# Designing a Minibinder Against UPF0102 Protein ET996_03845

The target is UPF0102 protein ET996_03845 from Actinomycetes.

Target sequence: MCARRWQMTHGVSDRRETGVSGEDIAAVHLARRGWLIVARNWRCRSGEIDIIARDPDGVLVVVEVKTRRGLGFGDPLESLTYAKVRRLKGLAMEWVRSQEDAVGPVRLDAIGVLLDADAAPRLRHVRNLEQP

Starting binder, the first parent sequence: DHEDGFSAEEVVAILSRYLRRIDASDDQTLIAFLSVASAAVRFFGPGNAEIRAVLRAIAEHPRTRAVMAKARRQGDDSVRLFARVADRLRREQ

The structures described here are computed models, and each verdict on binding reflects a predicted interface score, not a measured affinity.

## Loop position 6 and the helices beside it

The first candidate carried F6W and I14Y, and was predicted to diminish binding severely. In the parent sequence, the binder's Phe6, in the N-terminal loop, packed against target Val28 and Arg32, while Ile14 on helix 1 covered target Ala31 and Arg32. Trp6 kept only Arg32 and Tyr14 kept only Ala31. Binder Tyr18 also lost its contact with target Leu36. The larger aromatic rings may have fitted this surface poorly, though the pair cannot show which mutation cost more. The parent sequence stayed as it was.

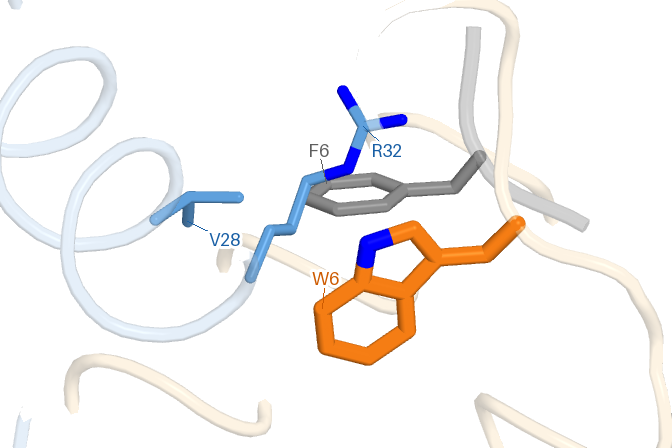
Close-up of F6W, with the old side chain in gray, the new one in orange, and target Val28 and Arg32 in blue. Throughout, dashed lines are the polar contacts of just the one model drawn; the description keeps to bonds found in a majority of the models.

I14Y came next with a different partner, R42Y on helix 2. Binding was again expected to fall sharply. Before the change, Ile14 lay against target Ala31 and Arg32, and the binder's Arg42 rested on target Gly19 and Val20. The model of this candidate was too uncertain to say where either tyrosine went, so the contacts offer no explanation. Both candidates with Tyr14 had now fared badly, each time with a second mutation present. Neither change was kept.

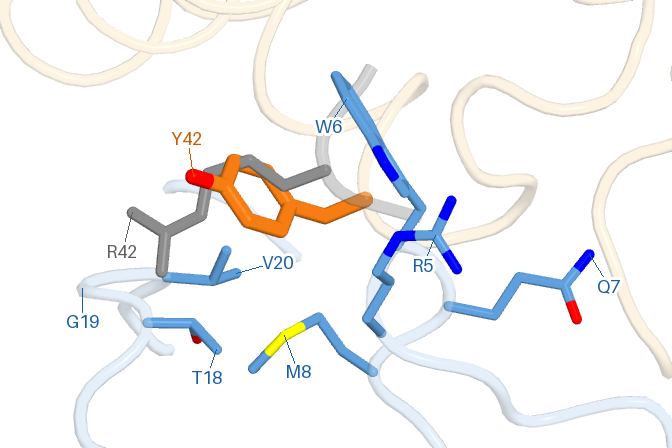
Close-up of R42Y, with target residues Arg5 to Met8 and Thr18 to Val20.

F6L was paired with R90E on helix 5, and this candidate was predicted to boost binding. Leu6 held the same two target residues as Phe6 had, Val28 and Arg32. Position 90 had no lasting contact with the target either before or after its change from positive to negative. Elsewhere, the binder's Glu3 gained a hydrogen bond to target His29. Leucine is smaller than phenylalanine but still hydrophobic, which probably let it keep this contact; how much each mutation contributed is unresolved. Both were carried forward in a new parent sequence.

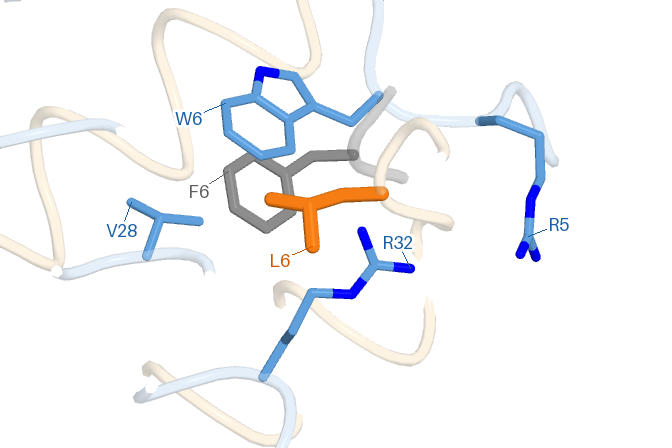
Close-up of F6L, with target Arg5, Trp6, Val28 and Arg32.

## The N-terminal loop and helix 1

D4S and I14V were combined in the next candidate, which was predicted to diminish binding. Asp4 sits in the N-terminal loop, where its backbone had made a hydrogen bond to target Arg32. Ser4 lost that bond and only came near target His10. Val14 still touched Ala31 but no longer reached Arg32, perhaps because valine is shorter than isoleucine. The binder also shifted in the model, and contacts from His2 to target Arg122 and from Glu3 to target His29 disappeared. The two mutations cannot be separated, and the parent sequence was retained.

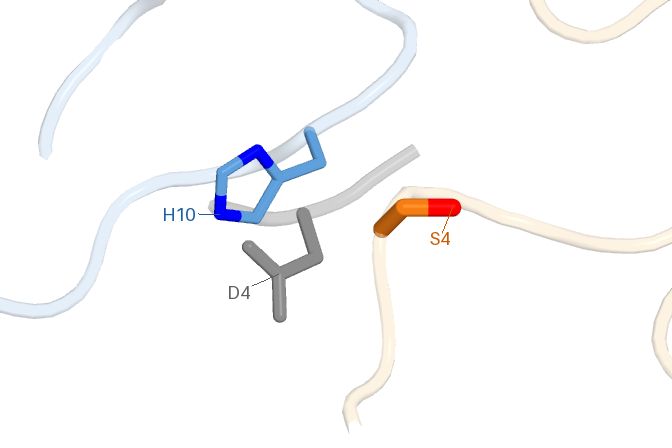
Close-up of D4S near target His10, with the old binder laid onto the new pose.

With I14S and R42L together, binding was expected to drop steeply. Ser14 exchanged the packing of Ile14 for a side-chain hydrogen bond to the backbone of target Ala31. On helix 2, Arg42 had bonded through its side chain to the backbone of target Thr18 and packed against Thr18 and Val20; Leu42 kept only Val20. Tyr18 gained a hydrogen bond to the backbone of target Ile37, but the pose moved and the loop contacts of His2 and Glu3 with Arg122 and His29 were lost. A small polar serine likely replaced isoleucine's hydrophobic contact poorly, although R42L may have added to the loss. The parent sequence did not change.

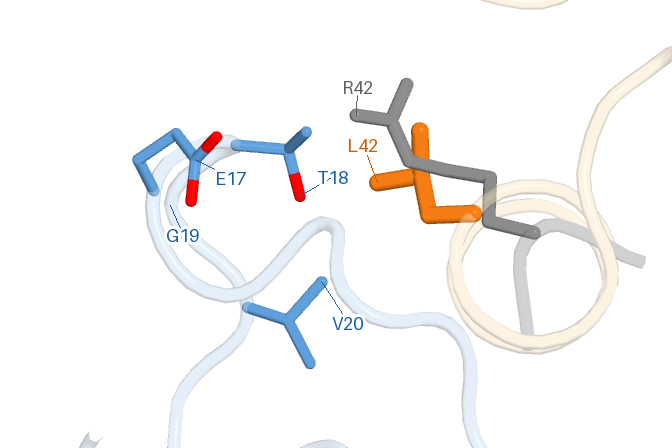
Close-up of R42L, with target Glu17, Thr18, Gly19 and Val20.

E3L, tested alone, was predicted to leave binding about where it was. Glu3 in the N-terminal loop had formed salt bridges with target Arg32 and Arg33, a hydrogen bond to His29, and packing against Trp6 and His29. Leu3 gave up those polar links and packed instead against target Ile25, Arg32 and Leu123. The backbone pairing with target Pro121 survived. The new hydrophobic contacts may have offset the lost charge pairing, even though the pose shifted and binder Arg42 left target Val20. With no clear gain, Glu3 stayed in the parent sequence.

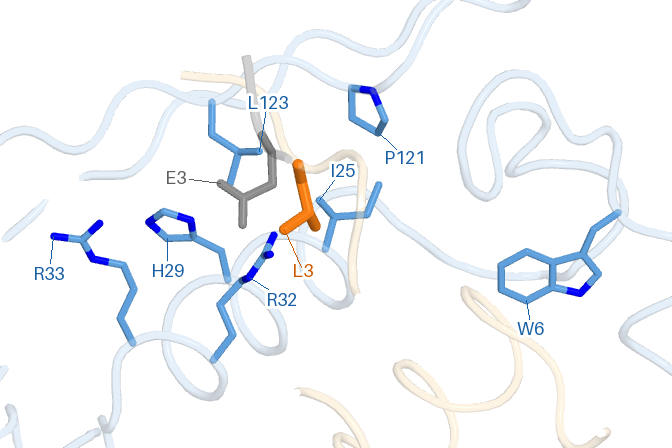
Close-up of E3L, with target Trp6, Ile25, His29, Arg32, Arg33, Pro121 and Leu123.

## Helix 1 and its surroundings

One candidate joined R17H on helix 1 to F44Y on helix 2, and its binding was predicted to weaken. Arg17 had made only slight contact with target Ala31, Gly34 and Trp35; His17 was left with a similarly slight touch on Leu36. Phe44 had no lasting target contact, whereas Tyr44 packed against target Trp6. That added contact did not bring a predicted benefit, and the listed contacts do not account clearly for the decline. Arg17 and Phe44 were both kept.

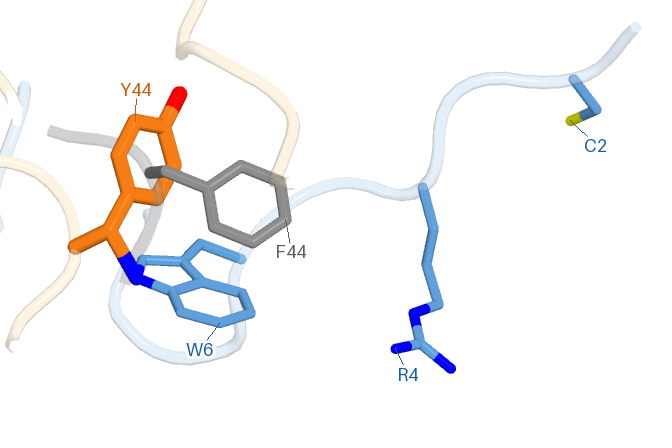
Close-up of F44Y, with target Cys2, Arg4 and Trp6.

I14A tested the helix 1 position on its own, and was predicted to diminish binding greatly. Ala14 still touched target Ala31 but lost Arg32, which Ile14 had also covered. Tyr18 gained side-chain hydrogen bonds to the backbones of target Trp35 and Ile37, yet the pose shifted, and contacts made by His2, Asp4 and Phe33 with Arg122, Arg32 and Leu36 were lost. Alanine's much smaller side chain probably left too little hydrophobic surface here. Because nothing else was mutated, this loss can be assigned to position 14. Ile14 remained in the parent sequence.

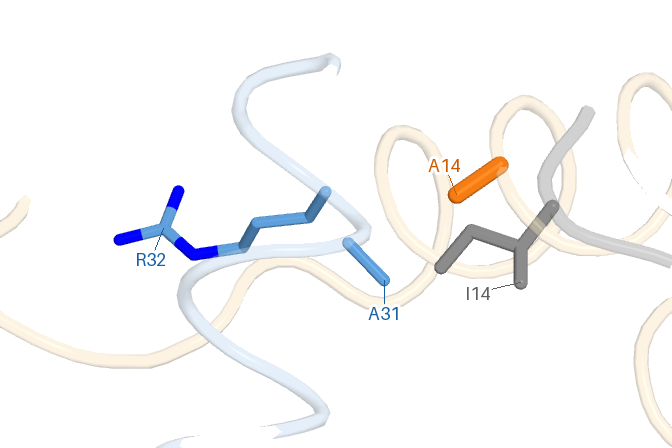
Close-up of I14A, with target Ala31 and Arg32.

Y18F on helix 1 and A40G on helix 2 were then combined, and a severe loss of binding was predicted. Tyr18 had been only lightly in contact with target Ala31 and Ile37, and Ala40 with target Val28. The candidate's pose was not reliable enough to place either new residue. Y18F removes a polar hydroxyl and A40G removes a small side chain, but the model cannot show which change mattered. The parent sequence kept Tyr18 and Ala40.

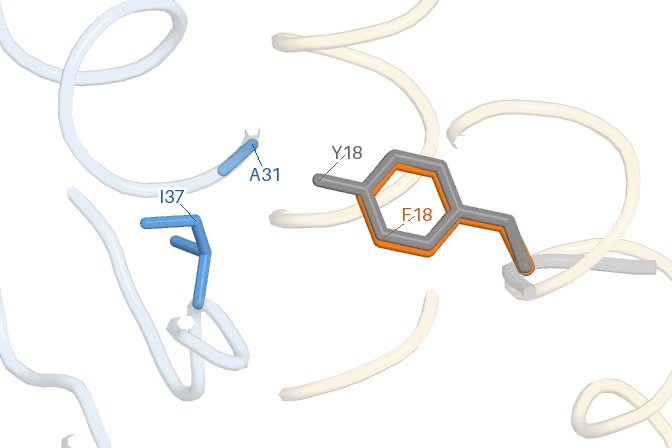
Close-up of Y18F, with target Ala31 and Ile37.

R21E, a single mutation on helix 1, was predicted to make little difference to binding. Arg21 had packed against target Leu36, and Glu21 made only a faint contact there. Val36 on helix 2 gained packing against target Ala27, which may have compensated. Reversing the charge at position 21 therefore seemed tolerable in the model, but not useful enough to carry forward.

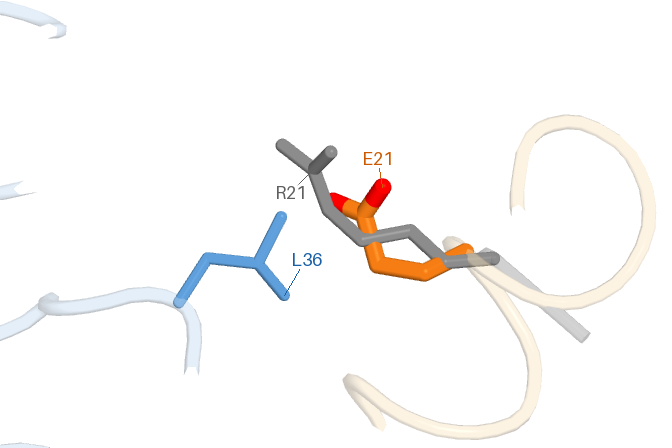
Close-up of R21E, with target Leu36.

## Helix 5

S78H was tried alone on helix 5, and was predicted to boost binding. Ser78 had no lasting contact with the target; His78 formed a hydrogen bond to target Asn41. Phe43, on helix 2, also gained packing against target Asp24. Histidine's larger polar side chain plausibly allowed the new bond where serine had made none. The mutation entered the parent sequence.

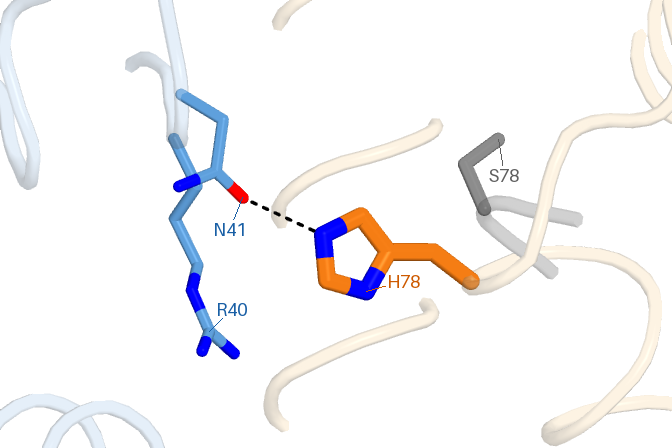
Close-up of S78H, with target Arg40 and Asn41.

H78N revisited the same position, and this candidate was predicted to diminish binding. Asn78 came only loosely near target Arg40 and Asn41, without the hydrogen bond His78 had made. The pose moved too: Arg42 lost a salt bridge with target Asp24, and Phe43 lost packing against Asp24 and Val28. Asparagine is also polar but smaller, so polarity alone was apparently not enough here. His78 was retained.

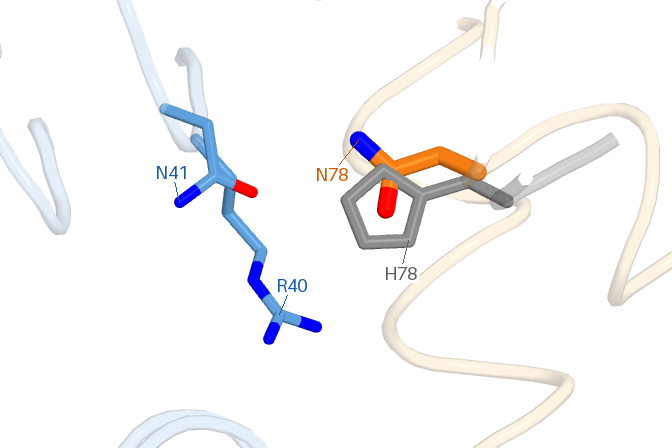
Close-up of H78N, with target Arg40 and Asn41.

## Helix 2

R42L and F43M changed neighbouring residues on helix 2, and together were predicted to boost binding. Arg42 had made a salt bridge with target Asp24, a side-chain hydrogen bond to the backbone of Gly19, and contact with Val20. Leu42 kept only Val20. Phe43 had touched target Trp6, Val20, Asp24, Ile25 and Val28; Met43 held on to Val20, Ile25 and Val28. Glu3 lost packing against target Trp6, while Arg17 gained a side-chain hydrogen bond to the backbone of Trp35. Two hydrophobic side chains probably suited the target's Val20, Ile25 and Val28, but the benefit belongs to the pair as tested. Both mutations joined the parent sequence.

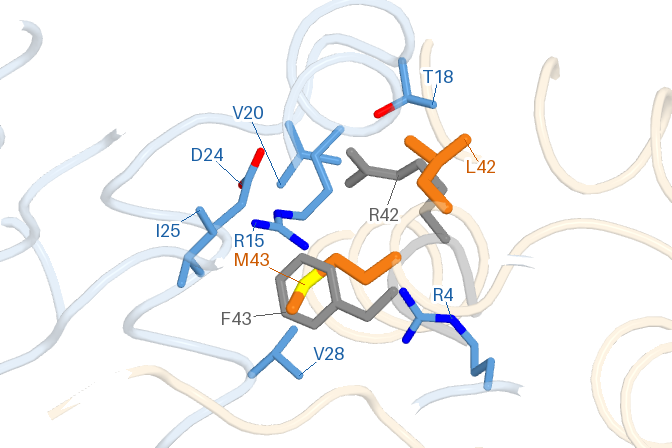
Close-up of R42L and F43M, with target Arg4, Arg15, Thr18, Val20, Asp24, Ile25 and Val28.

A32M, also on helix 2, was predicted to have almost no net effect on binding. Ala32 had touched only target Ala39, while Met32 reached Ile37, Ala39 and Arg40. Val36 gained contacts with target Ala27 and Val28, and His78 with Arg40. Against this, the pose shifted, Tyr18 and Arg21 left target Leu36, and Gln28 left Ala39. The gains from a longer hydrophobic side chain may simply have been balanced by those losses. Ala32 stayed.

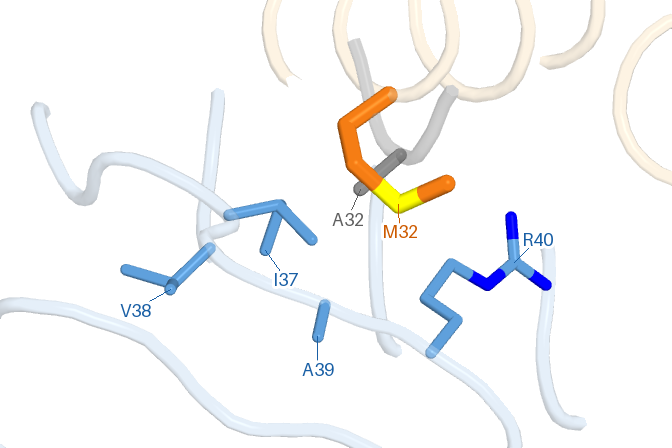
Close-up of A32M, with target Ile37, Val38, Ala39 and Arg40.

## The loop and helix 2 revisited

G5Y and L6Y altered adjacent loop residues, and the candidate was predicted to diminish binding. Gly5 had made a backbone hydrogen bond to target Arg32; Tyr5 lost it and packed against His10. Tyr6 kept Leu6's contacts with target Val28 and Arg32 and added His10. Val36 gained Val28, but the pose shift cost the backbone pairing of Asp1 with target Leu123, as well as His2's contact with Arg122 and Glu3's hydrogen bond to His29. The two bulky aromatics may have disturbed the loop, and their effects cannot be told apart. Gly5 and Leu6 were kept.

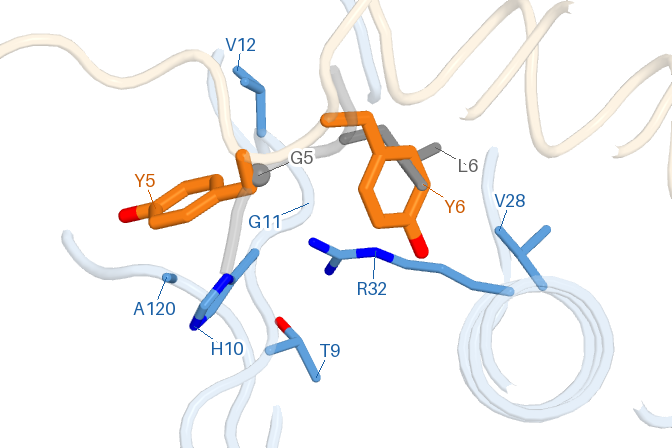
Close-up of G5Y and L6Y, with target Thr9 to Val12, Val28, Arg32 and Ala120.

V36L and M43D, both on helix 2, were predicted to diminish binding drastically when combined. Val36 had packed against target Ile37, and Met43 against Val20, Ile25 and Val28. No dependable pose emerged, so the fate of those contacts is unknown. Placing a charged aspartate where methionine had met three hydrophobic residues is a plausible cause, but V36L could also have contributed. The parent sequence was left intact.

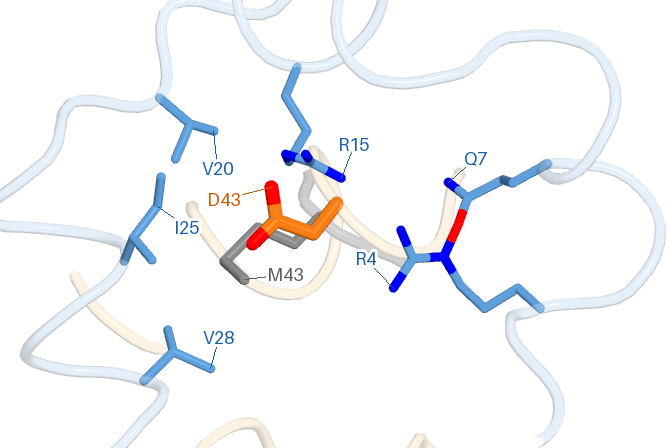
Close-up of M43D laid onto the parent sequence's pose, with target Arg4, Gln7, Arg15, Val20, Ile25 and Val28.

## The complete interface

The best design was the parent sequence carrying F6L, R42L, F43M, S78H and R90E, and its binding was predicted to be far stronger than that of the starting binder.

Best binder: DHEDGLSAEEVVAILSRYLRRIDASDDQTLIAFLSVASAAVLMFGPGNAEIRAVLRAIAEHPRTRAVMAKARRQGDDHVRLFARVADRLEREQ

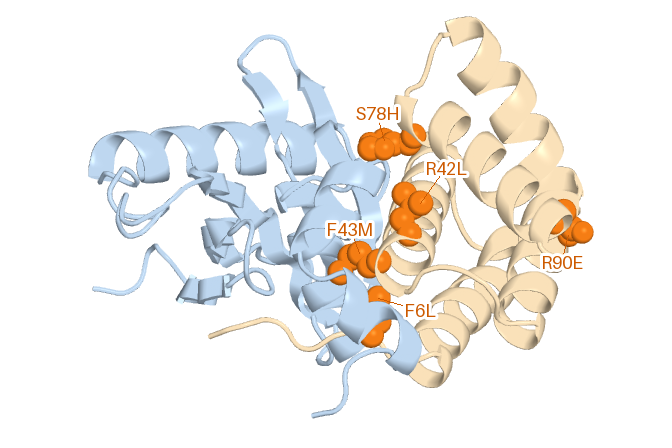
The whole complex, with the target in pale blue, the binder in pale orange, and side chains that differ from the start as orange spheres.

## What this target wants from a binder

The predictions favor a hydrophobic side chain of isoleucine's size at binder position 14, facing target Ala31 and Arg32. Alanine alone was costly there, and tyrosine, valine and serine all appeared in weaker candidates, though always with a partner mutation.

At position 6, leucine is the favored choice beside target Val28 and Arg32. Tryptophan and tyrosine are best avoided, with the caution that every test there was paired. On helix 2, Leu42 with Met43 suits the hydrophobic patch of target Val20, Ile25 and Val28. R42L also appeared in a poor candidate with I14S, so it is not a dependable gain by itself. Aspartate at position 43 looks risky.

Position 78 favors histidine, which can hydrogen bond to target Asn41; serine and asparagine were both predicted to be weaker in single-mutation comparisons.

Positions 3, 21 and 32 were more forgiving: E3L, R21E and A32M each left predicted binding about level. In the loop, the backbones of Asp4 and Gly5 both bond to target Arg32, and the candidates that changed these residues lost ground, though never through a single mutation. Tyr18, Val36 and Ala40 are sensible to keep until each is tested alone.